# Designing a minibinder against 8-oxo-dGTP diphosphatase

The target is 8-oxo-dGTP diphosphatase from an Acidobacteriota bacterium, possibly just one domain of it.

Target sequence: MRSAQSALSRLPDARHLPRLPLQPGPRRPNVVNQSAEPKIVTVVAAVLEEHGRICITTRPEGTHLAGYWEFPGGKVEPGEDPTEALIRELREELAVEIEVGPLLHRSNFSYPDRRVELSFYASRPKGVPTPQQGQELRWVKRDELTTLSFPPADKELIRKLANQAK

Starting binder sequence: QQFNFSDEDLSALRGRFLIQGEYAEMLDRGEITLEEAIRRATEVLEAATSPNKREYYRDLIEMFRDALERQRRRQQ

Here is the predicted structure of the unmutated complex.
Amino acid sequence: MRSAQSALSRLPDARHLPRLPLQPGPRRPNVVNQSAEPKIVTVVAAVLEEHGRICITTRPEGTHLAGYWEFPGGKVEPGEDPTEALIRELREELAVEIEVGPLLHRSNFSYPDRRVELSFYASRPKGVPTPQQGQELRWVKRDELTTLSFPPADKELIRKLANQAK
Amino acid sequence: QQFNFSDEDLSALRGRFLIQGEYAEMLDRGEITLEEAIRRATEVLEAATSPNKREYYRDLIEMFRDALERQRRRQQ
Repeated sequence: MRSAQSALSRLPDARHLPRLPLQPGPRRPNVVNQSAEPKIVTVVAAVLEEHGRICITTRPEGTHLAGYWEFPGGKVEPGEDPTEALIRELREELAVEIEVGPLLHRSNFSYPDRRVELSFYASRPKGVPTPQQGQELRWVKRDELTTLSFPPADKELIRKLANQAK
Repeated sequence: QQFNFSDEDLSALRGRFLIQGEYAEMLDRGEITLEEAIRRATEVLEAATSPNKREYYRDLIEMFRDALERQRRRQQ
């Protein structure tokens, strides 16, 4: 018996029109196409380190979030793995090749229609990072990180990195 | 990788976590204002029960308010 589908049927008043039904069709749940899991959006960022200093960037003065620092990175594209994405993003943003090391920190954020996974990888430059998008770039020691403003998504990583100051 | 955002699409984004880069891009493109970003983050904060989620959204709102104050000073 398909009683659940029958309960979703609704008929408008058809006293005026004896032709093709103009009533709203029954609204069936689309159970065949329902997704069991939310989509995952993967974001990667590099903790690019050389000579005991970490590379950070900020947007140009005059933009909305100028004065907040960030780690270079971006979204992983469909079919791309996290390492490929990070290498691509650093080439685009800083015109530098990098060696990608281990995962340092991962944050997950769940929403009704998606999950966002933000992953920070230890990285080393093969050359001199050179901003390509008008951003300001600094090399800072770990204990200096706590004196700078970072967006909230980075705060746990900042605490972790600062605790490793040597 | 911008979606076409109608008013319904923007409402469906309510509560969506956005990293700093996504906010910066949307703000700079004029897809969202700082006032609207604050409004949305405040709605999420008011509904949140997790202490970590509440701390995150409080900090996000503070960041947007700082930016809004800078914007208003430049317009005067």

Every structure and binding effect here is computed, and none has been measured.

## Helices 2 and 4 and the loop before helix 2

What does A24→Y do in the binder's helix 2? The mutant ranks lower than the starting design, which stays the reference, the design to beat. A24 rests against target R59 and L65, while the tyrosine mutant cannot be placed reliably. A likely reading is that the helix lies too close to the target here to admit a ring.

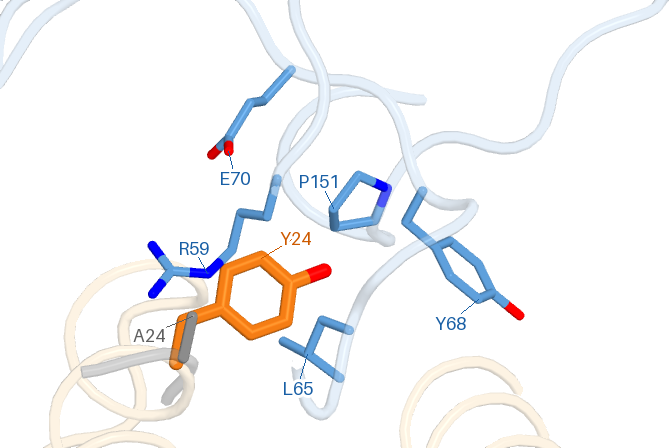
A24→Y laid onto the earlier pose near target R59, L65 and Y68, with the old side chain gray, the new one orange and target residues blue. Throughout, dashed lines are the polar contacts of just the one model drawn; the text counts only contacts that most of the models share.

How does Y56→M fare in the binder's helix 4? It is predicted to be deleterious and is dropped. Y56 lies against target P152 and A153, at the start of a helix, and with methionine the binding mode is uncertain. A flexible chain may be a poor substitute for tyrosine's rigid ring and hydroxyl.

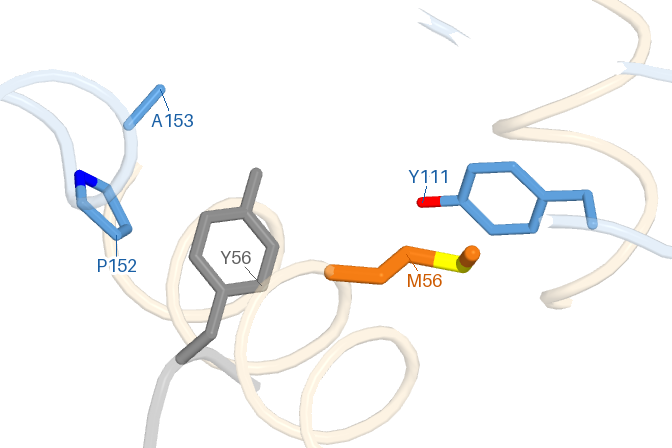
Y56→M laid onto the earlier pose, with target Y111, P152 and A153.

What follows from I19→L, in the binder loop before helix 2? The calculation favors it, and this mutant becomes the reference. I19 has no consistent contact with the target, whereas L19 reaches target V116. The binder also shifts, and its M63 leaves target P152. Leucine branches farther from the backbone than isoleucine, which may help it reach the nonpolar strand surface.

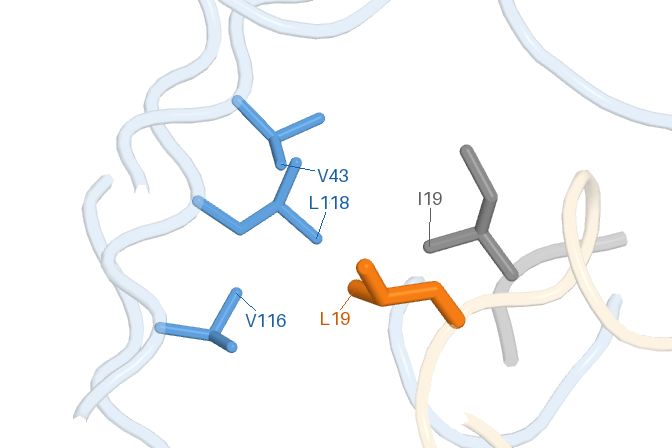
I19→L beside target V43, V116 and L118.

And Q20→F, at the start of the binder's helix 2? This swap is expected to enhance affinity greatly, and it joins L19 in the reference. Q20 touches target E70 and P151 and hydrogen-bonds to E70. F20 gives up that bond but keeps both neighbors, adds target Q5, R59, L65 and Y68, and hydrogen-bonds through its backbone to Q5.

Elsewhere, binder Q2 gains a hydrogen bond to target S110, and binder M63 loses target P151. Filling this site with a broad nonpolar ring appears to be worth much more than the glutamine's polar contact.

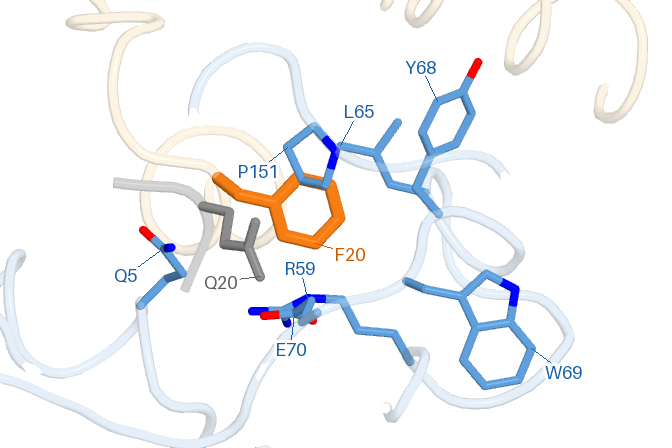
Q20→F among target Q5, R59, L65, Y68, E70 and P151.

What is the effect of E22→F, in the same helix? The mutant ranks far lower and is set aside. In this reference, E22 only leans on target L8, and the phenylalanine mutant has no dependable pose. That contact does not explain so large a drop, though losing the negative charge may matter.

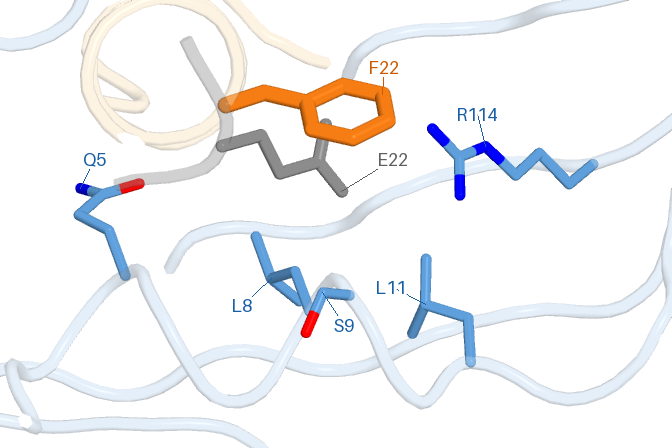
E22→F laid onto the earlier pose, near target L8, L11 and R114.

What happens when F20→Y adds a hydroxyl to the binder's ring? The swap is strongly disfavored by the calculation, so F20 stays. Y20 hydrogen-bonds to target E70 and still touches Q5, L65 and P151, but it loses R59, Y68 and the backbone bond to Q5.

The binder moves, and its Q1 loses backbone hydrogen bonds to target R106 and N108. New contacts, including a salt bridge from binder D28 to target R59, do not compensate. Both glutamine and tyrosine bond to E70 and both rank below phenylalanine, which suggests that nonpolar fit matters more at this position.

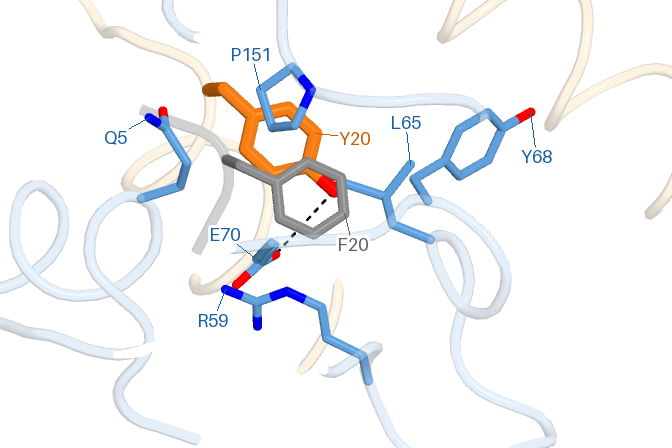
F20→Y with target R59, L65, Y68, E70 and P151.

How does L27→F, farther along the binder's helix 2, compare? It is predicted to be highly deleterious, and leucine is retained. L27 nestles against H64 and L65 in a target loop, but the mutant's placement is unresolved. Both side chains are hydrophobic, so the ring's size or shape is the more plausible problem.

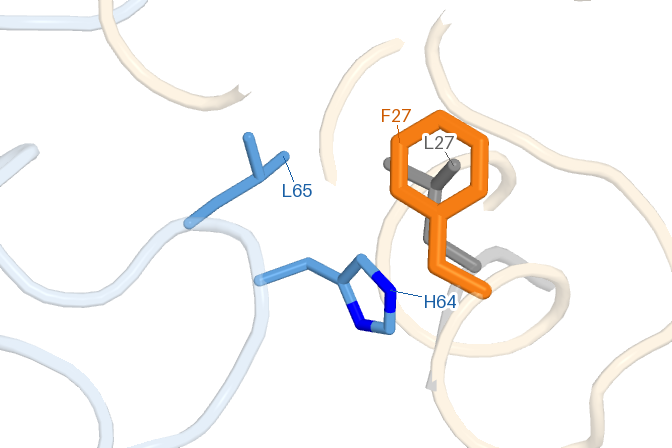
L27→F laid onto the earlier pose, beside target H64 and L65.

What comes of L18→V in the binder's loop? The mutant ranks higher and takes over as the reference, carrying L19 and F20 with it. L18 touches only target Y111, while the smaller V18 meets F109, Y111 and V116.

Binder L19 now also reaches target V43, and binder E22 forms a salt bridge with target K75. Binder M63 trades target L65 for P152. The shorter side chain probably lets the loop settle more closely onto the target's strands.

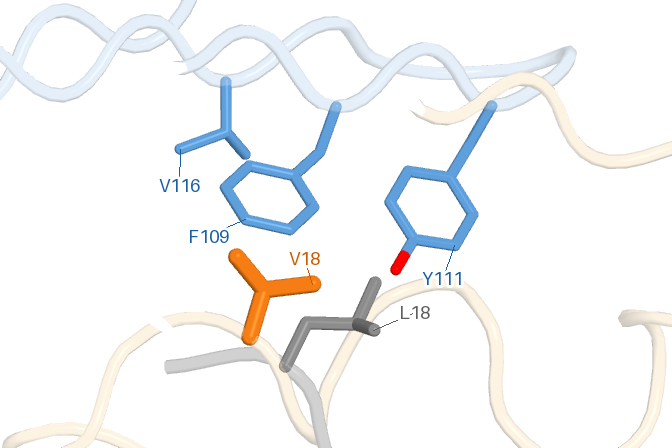
L18→V against target F109, Y111 and V116.

## Helix 4 at the target surface

What does the calculation make of binder Y56→F? It ranks the mutant far lower, leaving the reference unchanged. Y56 now sits against target F109, P152 and A153, and removing its hydroxyl leaves no trustworthy pose. Methionine also lacks that group, so the hydroxyl may matter, although Y56 shows no hydrogen bond to the target that would explain why.

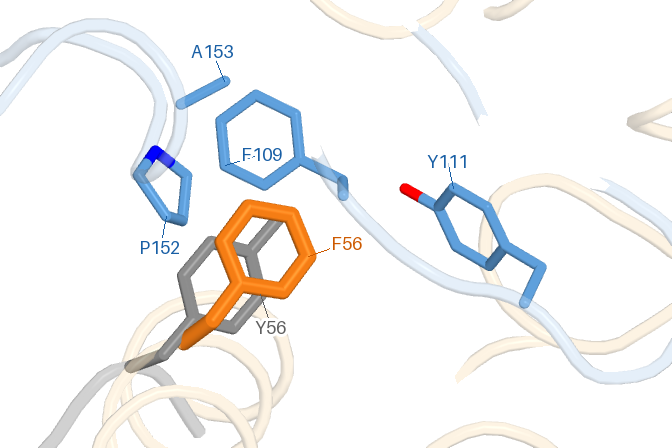
Y56→F with target F109, Y111, P152 and A153.

How does binder L60→V, one turn along, turn out? It is expected to reduce affinity sharply and is not kept. L60 contacts target P152, whereas the valine mutant cannot be positioned with confidence. Valine is shorter and less suited to helices, so it may miss the proline or weaken the binder's helix.

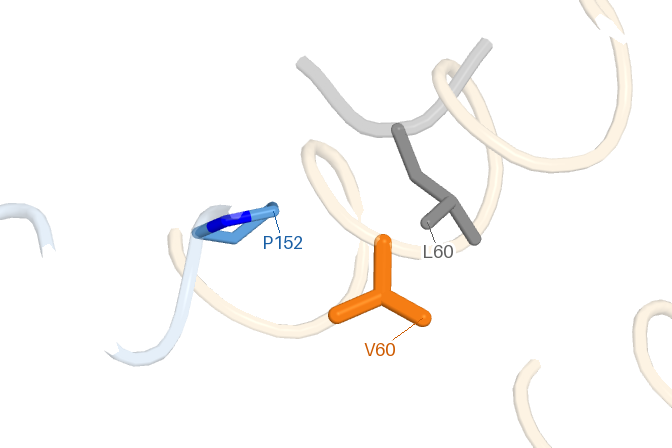
L60→V beside target P152.

What about R74→H, near the binder's C-terminus? The calculation strongly disfavors it, and arginine stays. R74 only grazes target G62, yet the mutant's binding mode is undetermined. The contacts offer no explanation for this result.

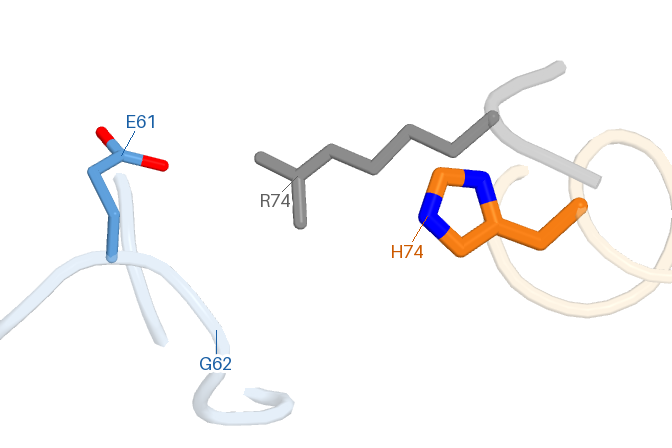
R74→H near target E61 and G62.

## Helices 1 and 2

What does A24→V do in the binder's helix 2? This mutant ranks far below the reference and is discarded. A24 touches target R59, and no reliable complex emerges with valine. Since tyrosine also ranks lower here, the position probably has little room for anything larger than alanine.

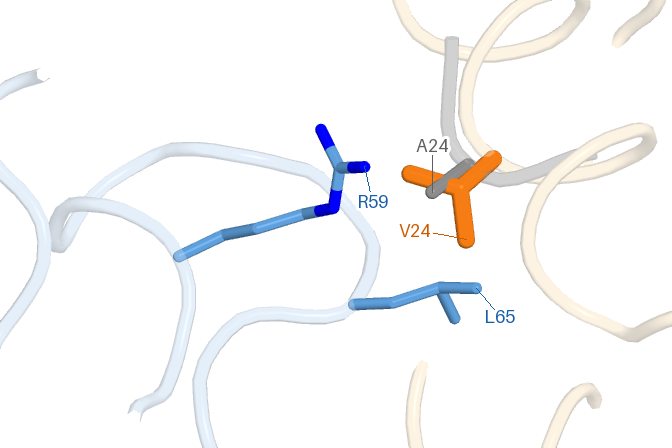
A24→V laid onto the earlier pose, with target R59 and L65.

And the neighboring binder swap, E25→D? It is predicted to be very deleterious, so E25 remains. The glutamate just brushes target R59, while the aspartate forms a salt bridge with it in a shifted pose. Binder R16 also pairs with target D113, and binder F17 meets target F109 and Y111.

However, binder Q1 loses its backbone bonds to target R106 and N108, and binder Q2 leaves N108. The new salt bridges seem to be worth less than that strand pairing.

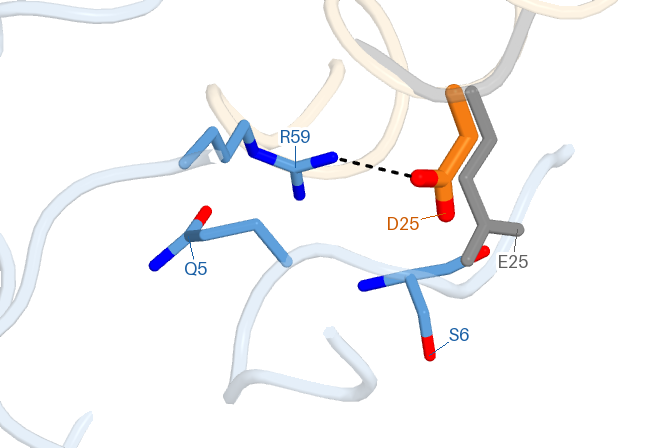
E25→D near target Q5, S6 and R59, with the old binder laid onto the new pose.

What results from D7→E in the binder's helix 1? A large loss of affinity is expected, and the reference keeps D7. The aspartate rests on target P112, but the longer glutamate finds no lasting partner. The pose shifts, bringing binder F17 to target F109, Y111 and R114, while binder Q1 and Q2 again lose their hold on the target strand. With the charge unchanged, side-chain length may be what affects the placement of the binder's N-terminus.

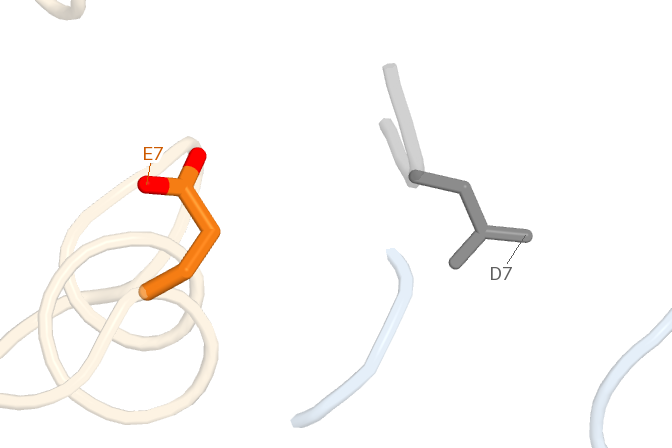
D7→E with the old binder laid onto the new pose and no target residue close enough to be drawn.

## Binder positions facing the target's loops and strands

How does D28→H fare at the far end of the binder's helix 2? The mutant ranks much lower and is not carried forward. D28 touches target T63 and hydrogen-bonds to both the backbone and the side chain of H64. With histidine, the pose is uncertain. A compact carboxylate can accept both bonds, an arrangement that a bulkier ring probably cannot reproduce.

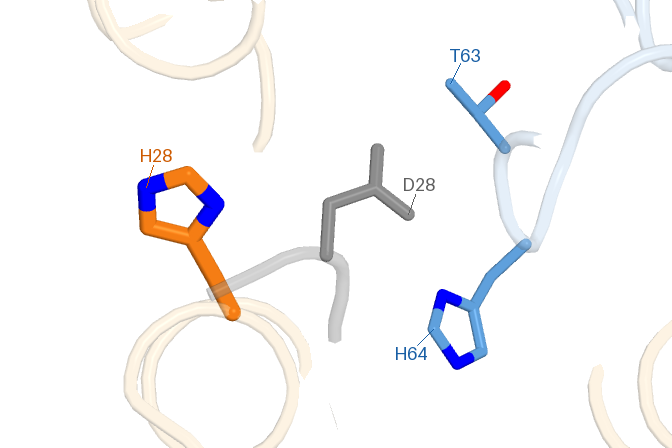
D28→H laid onto the earlier pose, beside target T63 and H64.

What does M63→F bring to the binder's helix 4? It is heavily disfavored by the calculation, and methionine is kept. M63 fits against target Y68 and P152, while the mutant has no well-defined placement. Methionine's partners change from one reference to the next, suggesting that its flexibility is useful where a rigid ring cannot adapt.

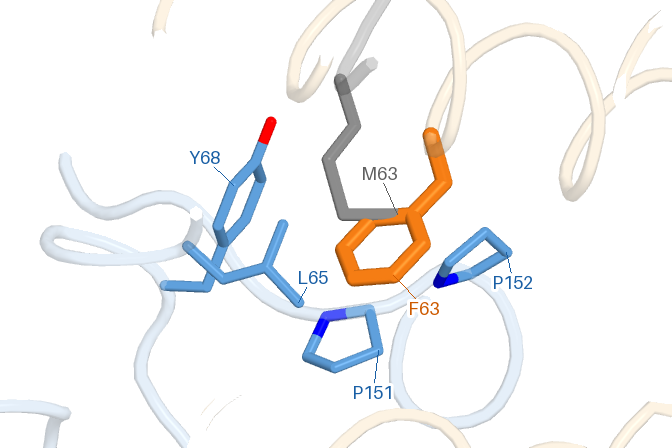
M63→F with target L65, Y68, P151 and P152.

What happens when E22→R reverses a charge in the binder's helix 2? The swap is predicted to reduce affinity severely, and the reference stands. E22 now lies against target K75 and forms salt bridges with K75 and R114, whereas the arginine mutant yields no credible pose. Repulsion from those positive residues is a likely cause. Phenylalanine also ranks far lower here, consistent with a preference for an acidic side chain.

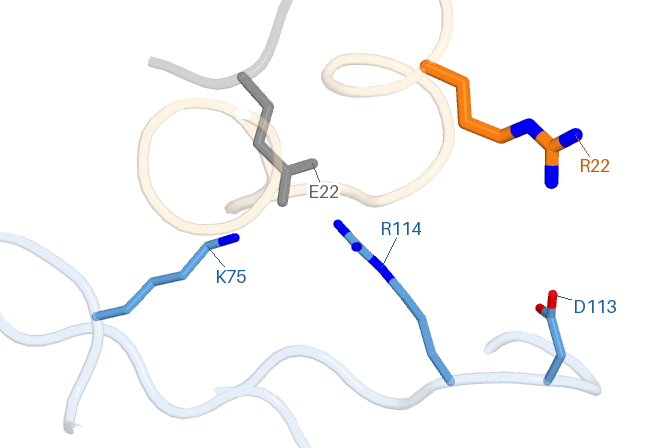
E22→R laid onto the earlier pose, near target K75, D113 and R114.

## What the target wants from a binder

The best design overall carries L18→V/I19→L/Q20→F. It ranks far higher than the starting design, and its interface is predicted with confidence.

Final binder sequence: QQFNFSDEDLSALRGRFVLFGEYAEMLDRGEITLEEAIRRATEVLEAATSPNKREYYRDLIEMFRDALERQRRRQQ

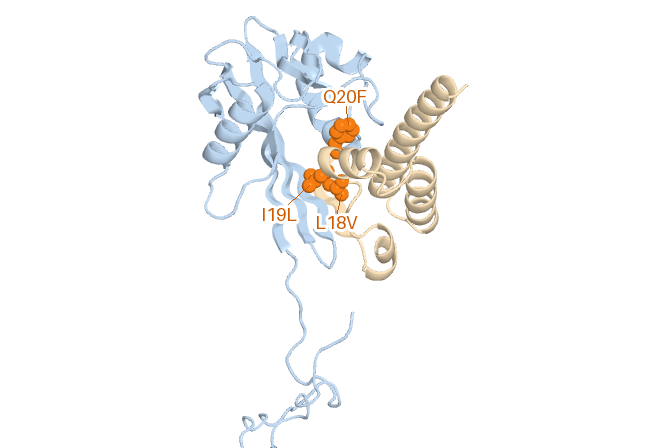
The whole final complex, with the target pale blue, the binder pale orange and the side chains that differ from the start as orange spheres.

The predictions favor a closely fitted hydrophobic center at binder positions 18 to 20. A compact V18 suits target F109, Y111 and V116, and L19 reaches target V43 and V116. F20, the source of the largest predicted gain, sets a nonpolar ring against target L65, Y68, E70 and P151.

Around this center, the calculation prefers a small A24 beside target R59 and leucine at 27 against target H64 and L65. Binder Y56, L60 and the flexible M63 cover target P152. Acidic side chains are favored at binder 22, facing target K75 and R114, and at binder 28, bonding to target H64. Binder E55 and D59 also pair with target K155, though neither is tested by a swap.

The favored pose pairs the backbone of binder Q1, F3 and F5 with the target strand at R106, N108 and S110. All three mutants that lose the Q1 bonds rank far lower, despite gaining contacts elsewhere.

The predictions argue against extra bulk at binder 24, phenylalanine at 27 or 63, a polar group at 20, a shorter side chain at 60, and removal of the charge at 22 or the hydroxyl at 56. They also favor leaving binder D7, E25 and R74 as they are, since even modest swaps at these lightly contacting positions carry large predicted costs.